The target is immunity protein 21 of a polymorphic toxin system.

Target sequence: MVRYAEPGAVEWVESGGGPLIAIPETVLPFWAGADGDETASDYDRACEVDGSVGLLPVGDSAALVLGDEPASTAYLPDHGVFVRWCAADSEAELLARVPAALATAVWEREVRWKVPGAVVLFDSAWPGPETGRTEHLRVALEPGAYAVRAAQVQPGPETWLGLVQLERLPHPE

Starting minibinder sequence: MSLREEEFKYELEKLEYDAERTLEEIKEIIKSGGDPEEKIKEVKYSLKSLEYFIKKFIEKFFLQ

Predicted starting complex, target first:
Amino acid sequence: MVRYAEPGAVEWVESGGGPLIAIPETVLPFWAGADGDETASDYDRACEVDGSVGLLPVGDSAALVLGDEPASTAYLPDHGVFVRWCAADSEAELLARVPAALATAVWEREVRWKVPGAVVLFDSAWPGPETGRTEHLRVALEPGAYAVRAAQVQPGPETWLGLVQLERLPHPE
Amino acid sequence: MSLREEEFKYELEKLEYDAERTLEEIKEIIKSGGDPEEKIKEVKYSLKSLEYFIKKFIEKFFLQ
């Protein structure tokens, strides 16, 4: 049985401090992370993305960089959203506040992301082939174009979270 | 305490958390079996991730 996200059980991914990145599984081997002696590594490119979300070319596709302050991140498939843990006393409290956060979110940024299928979320400092040796999350996504939106929300006095919502767009044809 | 002082303390606590996590990750890499050259690369990836947070922290509070 393949587990990506389960009701009542959520898998969190965090970095050591750098941006998290979601890379389509089909182009994952092309991400070198911080490897190599060249200036402007792939990791340096991820670190230069400005704002809450941004896109980077990887192979013949694009990766989604979750910018701003790094935070432990999970994917909730029922809502089509990455949830970023900025502050909360517990996972249960954080997750209980997600519906209210979605209802009150003021979306800051939108990008268009063409996704060929499943993506892998992990610390962008690590090379794609090495994801099995660090925290990562595989997210099953239908191929297509997505509107990606980010927001920061404080749905309660001790709860602060980030949202990165993926909305699959209808094909223009 | 001012808003900026609260923000600074929050970021210091996050730095402490990230540093502790990085140390534990490096310990696990060192304990693992395998090629010493690959272990050194993995330690590099772990440290490069923490380095970014530290750079942003310094920029935010000391280099503006």

All structures and outcomes described here are predicted by a model, and none has been checked by experiment.

## Step 1: E11K/Y45R

With E11K/Y45R in the starting binder, the modelled interface deteriorates. Lys11 turns a like-charge approach to the target's Glu69 into a salt bridge. Arg45 pairs with target Asp35, but gives up the tyrosine's packing against Ala34 and Asp35 and brings positive charge near Arg133. Those costs may outweigh the new ion pairs.

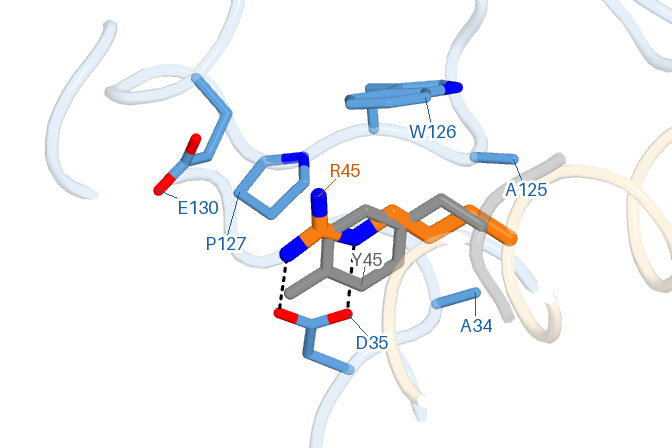
Y45R, with the old side chain gray, the new one orange, and target residues including Asp35, Trp126 and Pro127 blue. These views use one predicted model apiece and draw its polar contacts as dashes; a bond that most other predictions lack is treated as absent in the text.

## Step 2: Y17Q/R21Q

The modelled interface deteriorates under Y17Q/R21Q. On the binder's first helix, Tyr17 hydrogen-bonds to the target's Glu14, while Arg21 forms salt bridges with Glu14 and Glu135. Gln17 makes no lasting contact and Gln21 merely rests against Glu14, suggesting that these neutral amides serve the acidic patch poorly.

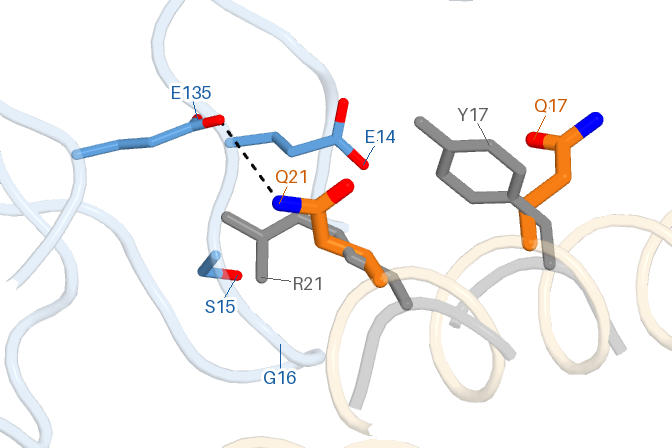
Y17Q and R21Q beside target Glu14 and Glu135.

## Step 3: Y52S/K60L

Y52S/K60L causes the modelled interface to deteriorate. Tyr52, on the binder's second helix, lies against the target's Gly18, Pro19 and Cys47. Serine trades that packing for a hydrogen bond to target Tyr43. Binder position 60 has no stable contact either way, so the missing ring is the likelier cause.

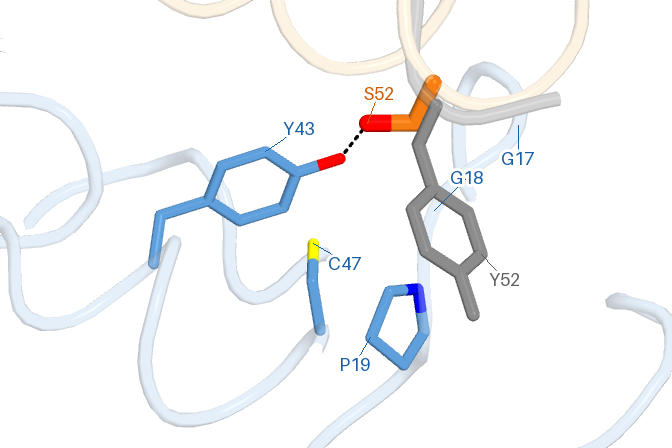
Y52S with target Gly18, Pro19, Tyr43 and Cys47.

## Step 4: R21T/E42L

After R21T/E42L, the modelled interface deteriorates, and the starting design remains the running best. The short Thr21 hardly reaches target Glu14 and forms none of the arginine's salt bridges. Leu42 keeps the glutamate's packing against target Trp126 and Arg133, shedding both an ion pair with Arg133 and a like-charge approach to Glu130. This step alone cannot apportion the loss.

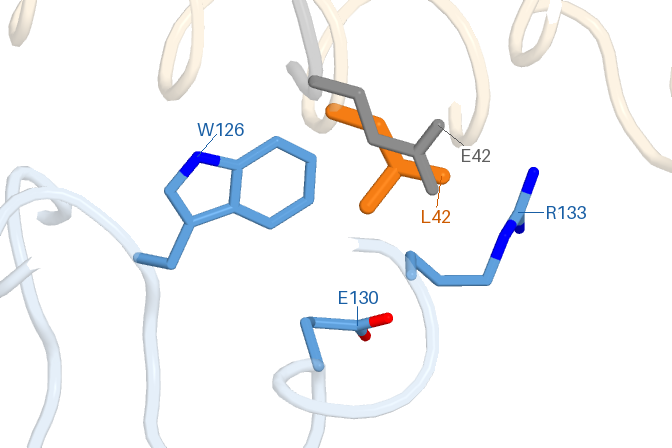
E42L near target Trp126, Glu130 and Arg133.

## Step 5: R21K/E25R

With R21K/E25R, the modelled interface improves, and this design becomes the running best. Lys21 preserves the salt bridges to target Glu14 and Glu135. Where Glu25 hydrogen-bonds to target Thr134, Arg25 lies against Trp126 and bonds to the Arg133 backbone. The binder's Glu38 also gains a salt bridge with Arg133. The contacts around the tryptophan may explain the gain, though neither mutation is tested alone.

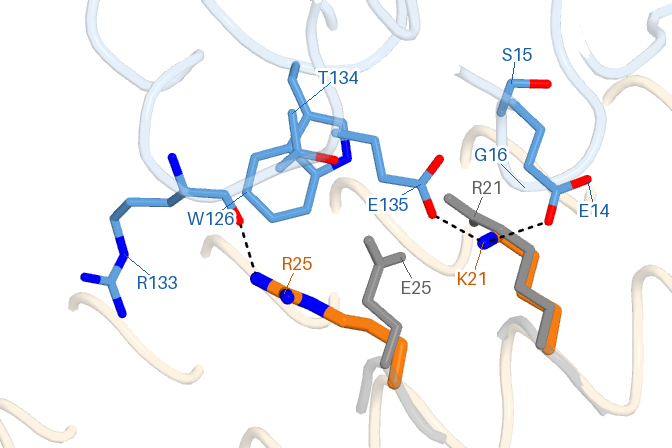
R21K and E25R with target Glu14, Trp126, Arg133, Thr134 and Glu135.

## Step 6: Y52H/K60R

Y52H/K60R leaves the modelled interface about the same and is not carried forward. His52 reproduces the tyrosine's packing against target Gly18, Pro19 and Cys47, while Arg60 only grazes target Glu69. A smaller flat ring appears sufficient at position 52.

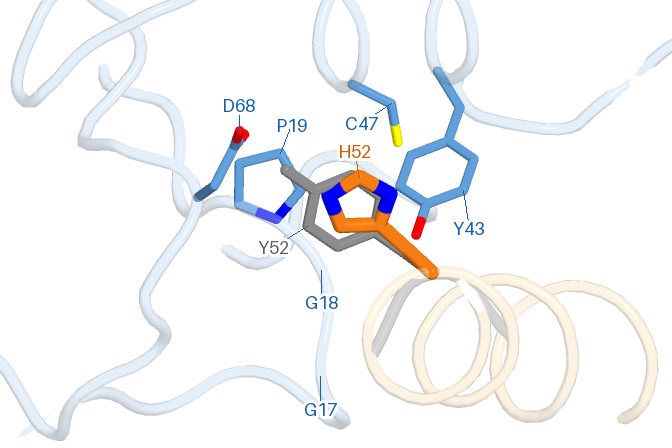
Y52H beside target Gly18, Pro19 and Cys47.

## Step 7: P36I/E42L

The modelled interface holds steady under P36I/E42L, and the running best stands. Binder position 36 has no persistent target contact as either residue. Leu42 stays against target Trp126 but loses the salt bridge to Arg133, which suggests that this ion pair is dispensable and that R21T is the costlier mutation in step 4.

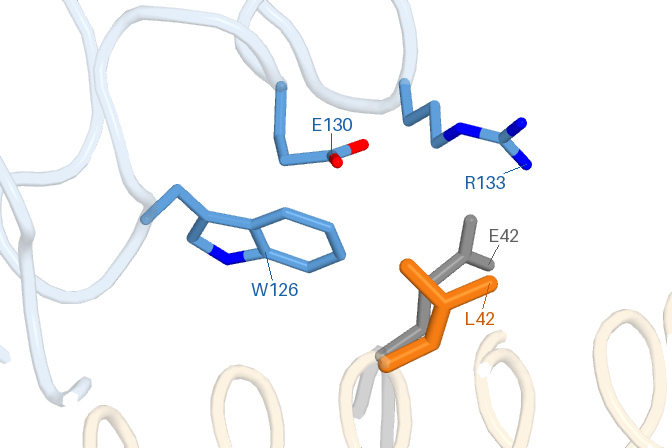
E42L with target Trp126, Glu130 and Arg133.

## Step 8: K21N/F53Q

K21N/F53Q makes the modelled interface deteriorate sharply. Asn21 loses the salt bridges to target Glu14 and Glu135. Gln53 keeps the phenylalanine's contact with target Gly17 and adds Pro70. The result fits a need for a long, positive side chain at position 21, although removing the ring at 53 may contribute.

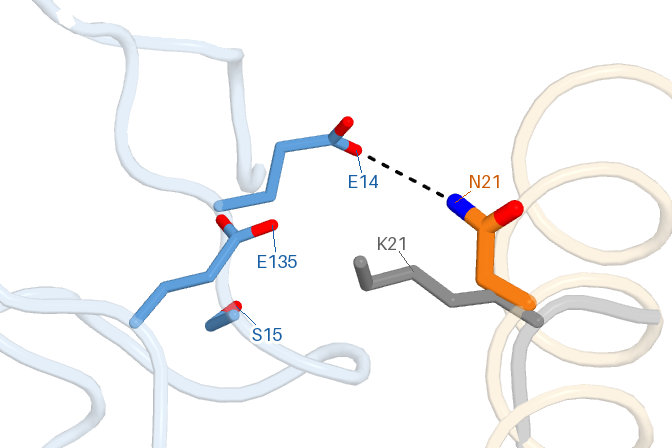
K21N near target Glu14, Ser15 and Glu135.

## Step 9: E11A/Y52K

On introducing E11A/Y52K, the modelled interface deteriorates. Ala11 removes a negative charge from beside target Glu69. Lys52 still meets target Gly18 and Cys47 and hydrogen-bonds to the Cys47 backbone, but no longer covers Pro19. Aromatic rings often stack well on proline, and a flexible chain is probably a poor substitute.

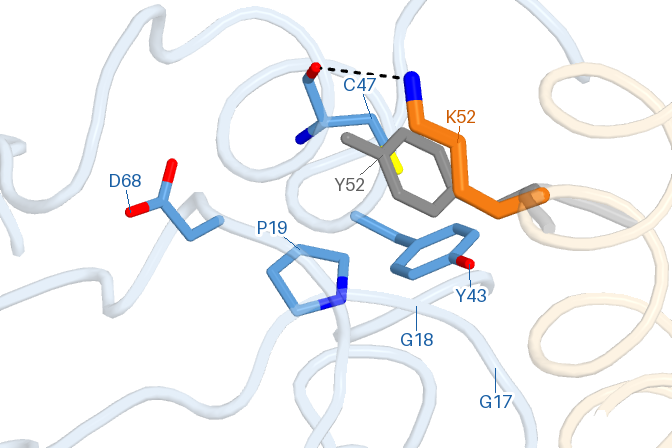
Y52K with target Gly18, Pro19 and Cys47.

## Step 10: Y17H/R25Q

Y17H/R25Q has little effect on the modelled interface and is not kept. His17 retains the tyrosine's hydrogen bond and packing with target Glu14. Gln25 leaves target Trp126 for a hydrogen bond to Thr134, and the binder's Lys21 and Glu38 lose their salt bridges to Glu14 and Arg133, respectively. That tolerance cautions against crediting step 5 to Arg25 alone.

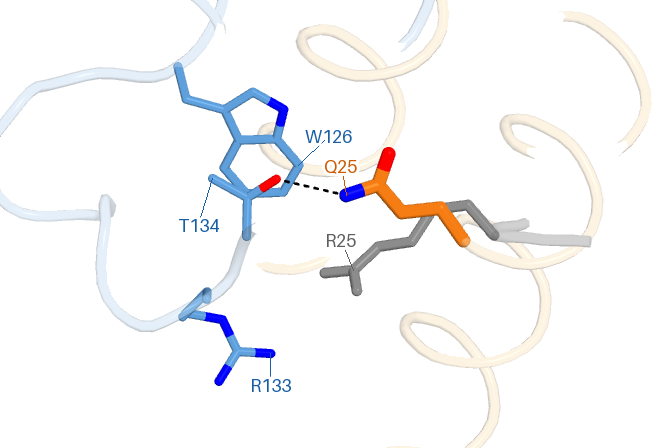
R25Q beside target Trp126, Arg133 and Thr134.

## Step 11: K44I/L50Q

The modelled interface deteriorates with K44I/L50Q. Lys44 donates a hydrogen bond to the backbone of target Ala34, which an isoleucine side chain cannot do. Gln50, like the leucine it replaces, only brushes the target near Gly16. The lost bond is a plausible cause, but a polar residue at 50 might also disturb the binder's own packing.

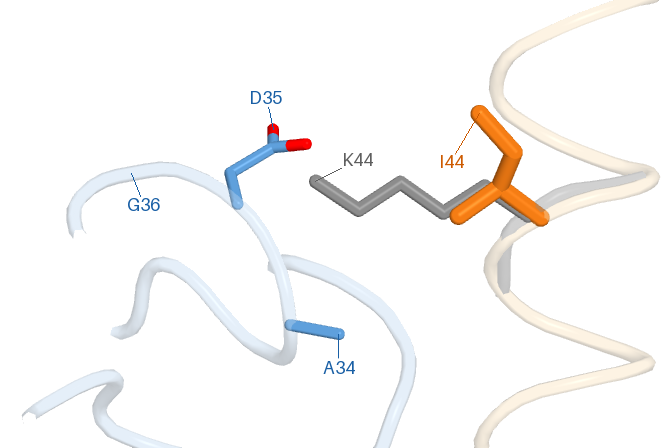
K44I near target Ala34, Asp35 and Gly36.

## Step 12: E6R/D18L

Under E6R/D18L the modelled interface improves, and both mutations join the running best. Position 6 makes no regular target contact before or after. Asp18 rests against target Gly16, whereas Leu18 lightly skims Ser15, Gly16, Gly17 and Pro70. The binder's Lys44 and Phe53 gain packing against target Ala34 and Pro70, respectively. The mutated residues' own contacts explain little, though removing a carboxylate from beside the glycine loop may lower the cost of shedding water.

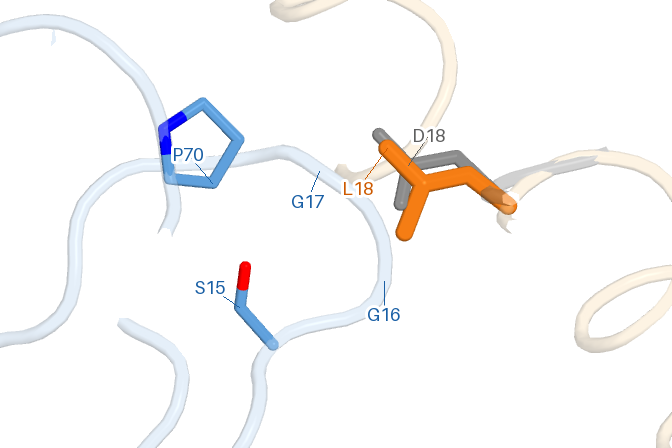
D18L with target Ser15, Gly16, Gly17 and Pro70.

## Step 13: E11K/F53K

When E11K/F53K is introduced, the modelled interface deteriorates. Both lysines form salt bridges with target Glu69, but Lys53 lacks the phenylalanine's packing against Pro70, and the binder's Lys14 loses its hydrogen bond to that proline's backbone. Added charge pairing apparently fails to replace a close fit.

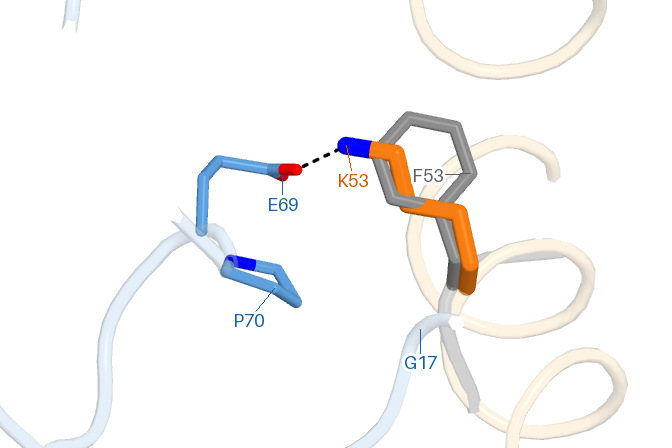
F53K beside target Gly17, Glu69 and Pro70.

## Step 14: E11K/E42L

E11K/E42L leaves the modelled interface essentially unchanged, so the running best stays. Lys11 again pairs with target Glu69, while Leu42 lies against target Trp126 and Arg133 without the glutamate's salt bridge. Unless the effects cancel, neither matters much, which points toward Y45R and F53K as the liabilities in steps 1 and 13.

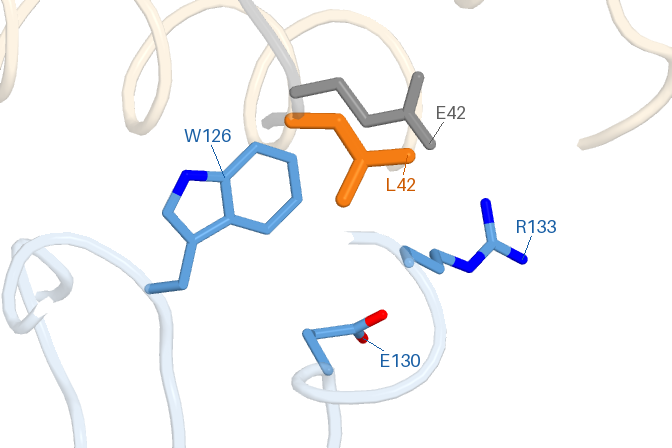
E42L beside target Trp126, Glu130 and Arg133.

## Step 15: L18Q/F53Y

Following L18Q/F53Y, the modelled interface deteriorates. Gln18 replaces the leucine's glancing contacts with a hydrogen bond to the backbone of target Gly17, and Tyr53 keeps the packing against Gly17 and Pro70. The contacts do not account for the loss. Both mutations add polarity, which this surface may accommodate poorly.

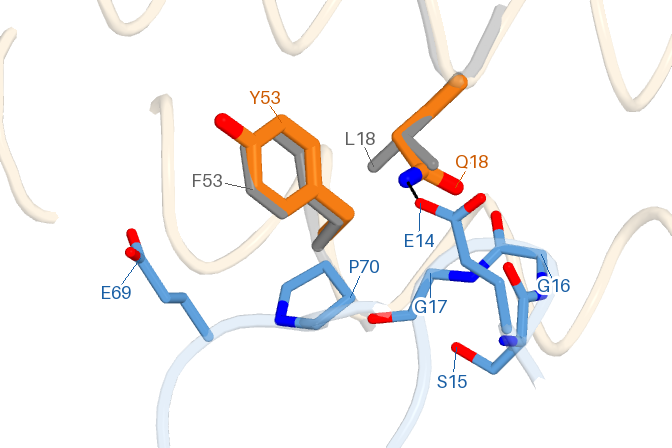
L18Q and F53Y near target Gly16, Gly17 and Pro70.

## Step 16: R25F/S49W

With R25F/S49W, the modelled interface deteriorates severely. The small Ser49 hydrogen-bonds to the backbone of target Gly16, Gly17 and Gly18, and to Asp123. Trp49 loses this network and bonds to Ser15 instead, and the binder shifts on the target. Phe25 also loses the arginine's contact with target Trp126. The indole at 49 is probably too bulky for such a close approach to the loop.

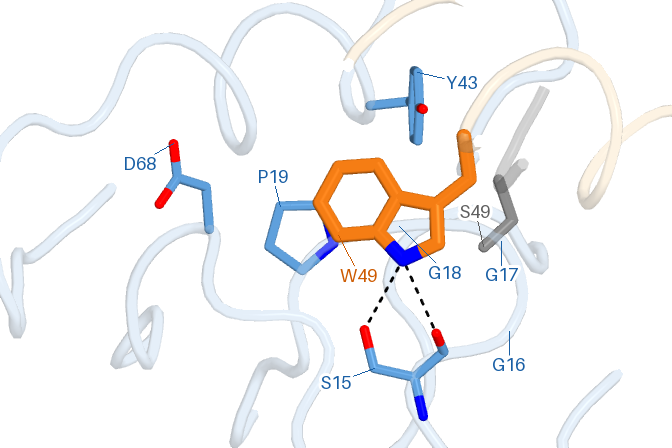
S49W with target Ser15, Gly16, Gly17, Gly18 and Pro19.

## Step 17: E38R/Y45N

The modelled interface deteriorates after E38R/Y45N. Arg38 turns a salt bridge with target Arg133 into a meeting of positive charges. Asn45 touches target Ala125 and Trp126, but loses the tyrosine's hydrogen bond to Asp35 and its packing against Pro127. Either change could be responsible.

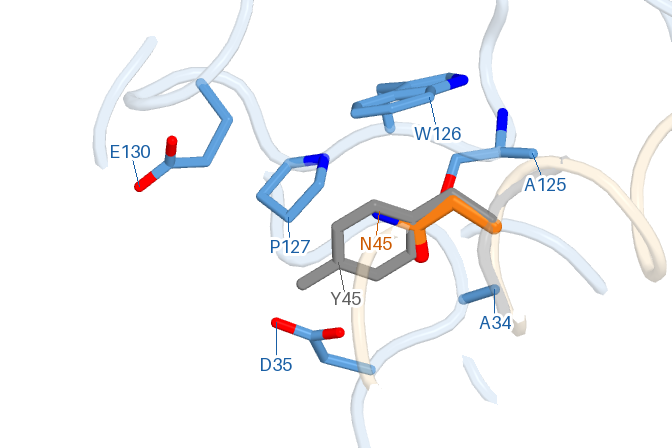
Y45N beside target Asp35, Ala125, Trp126 and Pro127.

## The final design

The overall best is the design from step 12, carrying E6R/D18L/R21K/E25R. Its modelled interface improves greatly on the start and is predicted with confidence.

Final sequence: MSLREREFKYELEKLEYLAEKTLERIKEIIKSGGDPEEKIKEVKYSLKSLEYFIKKFIEKFFLQ

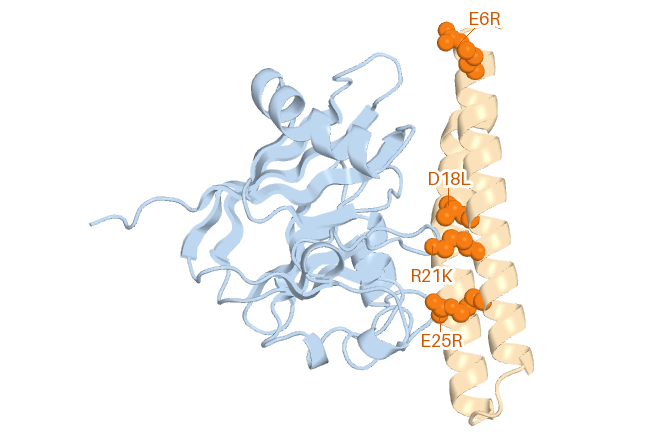
The final complex, with the target pale blue, the binder pale orange and the side chains changed from the start as orange spheres.

## What the target asks of a binder

Because mutations come in pairs, preferences at single positions are inferences. On the binder's second helix, the predictions favor a small hydrogen-bonding Ser49 against the target's glycine loop, flanked by rings: Tyr45 at target Asp35, Trp126 and Pro127, tyrosine or histidine at 52 over Pro19, and Phe53 against Gly17 and Pro70. The binder's Lys44 and Lys48 add contacts around target Ala34.

On the first helix, they favor lysine or arginine at 21 facing target Glu14 and Glu135, a hydrogen-bonding ring at 17, and leucine at 18. Arg25 belongs to the best design but appears replaceable by glutamine, and positions 11 and 42 tolerate some change.

The predictions disfavor bulk at 49, neutral side chains at 21, added polarity at 53, and giving up the rings at 45, 52 or 53, even in exchange for a new salt bridge or hydrogen bond.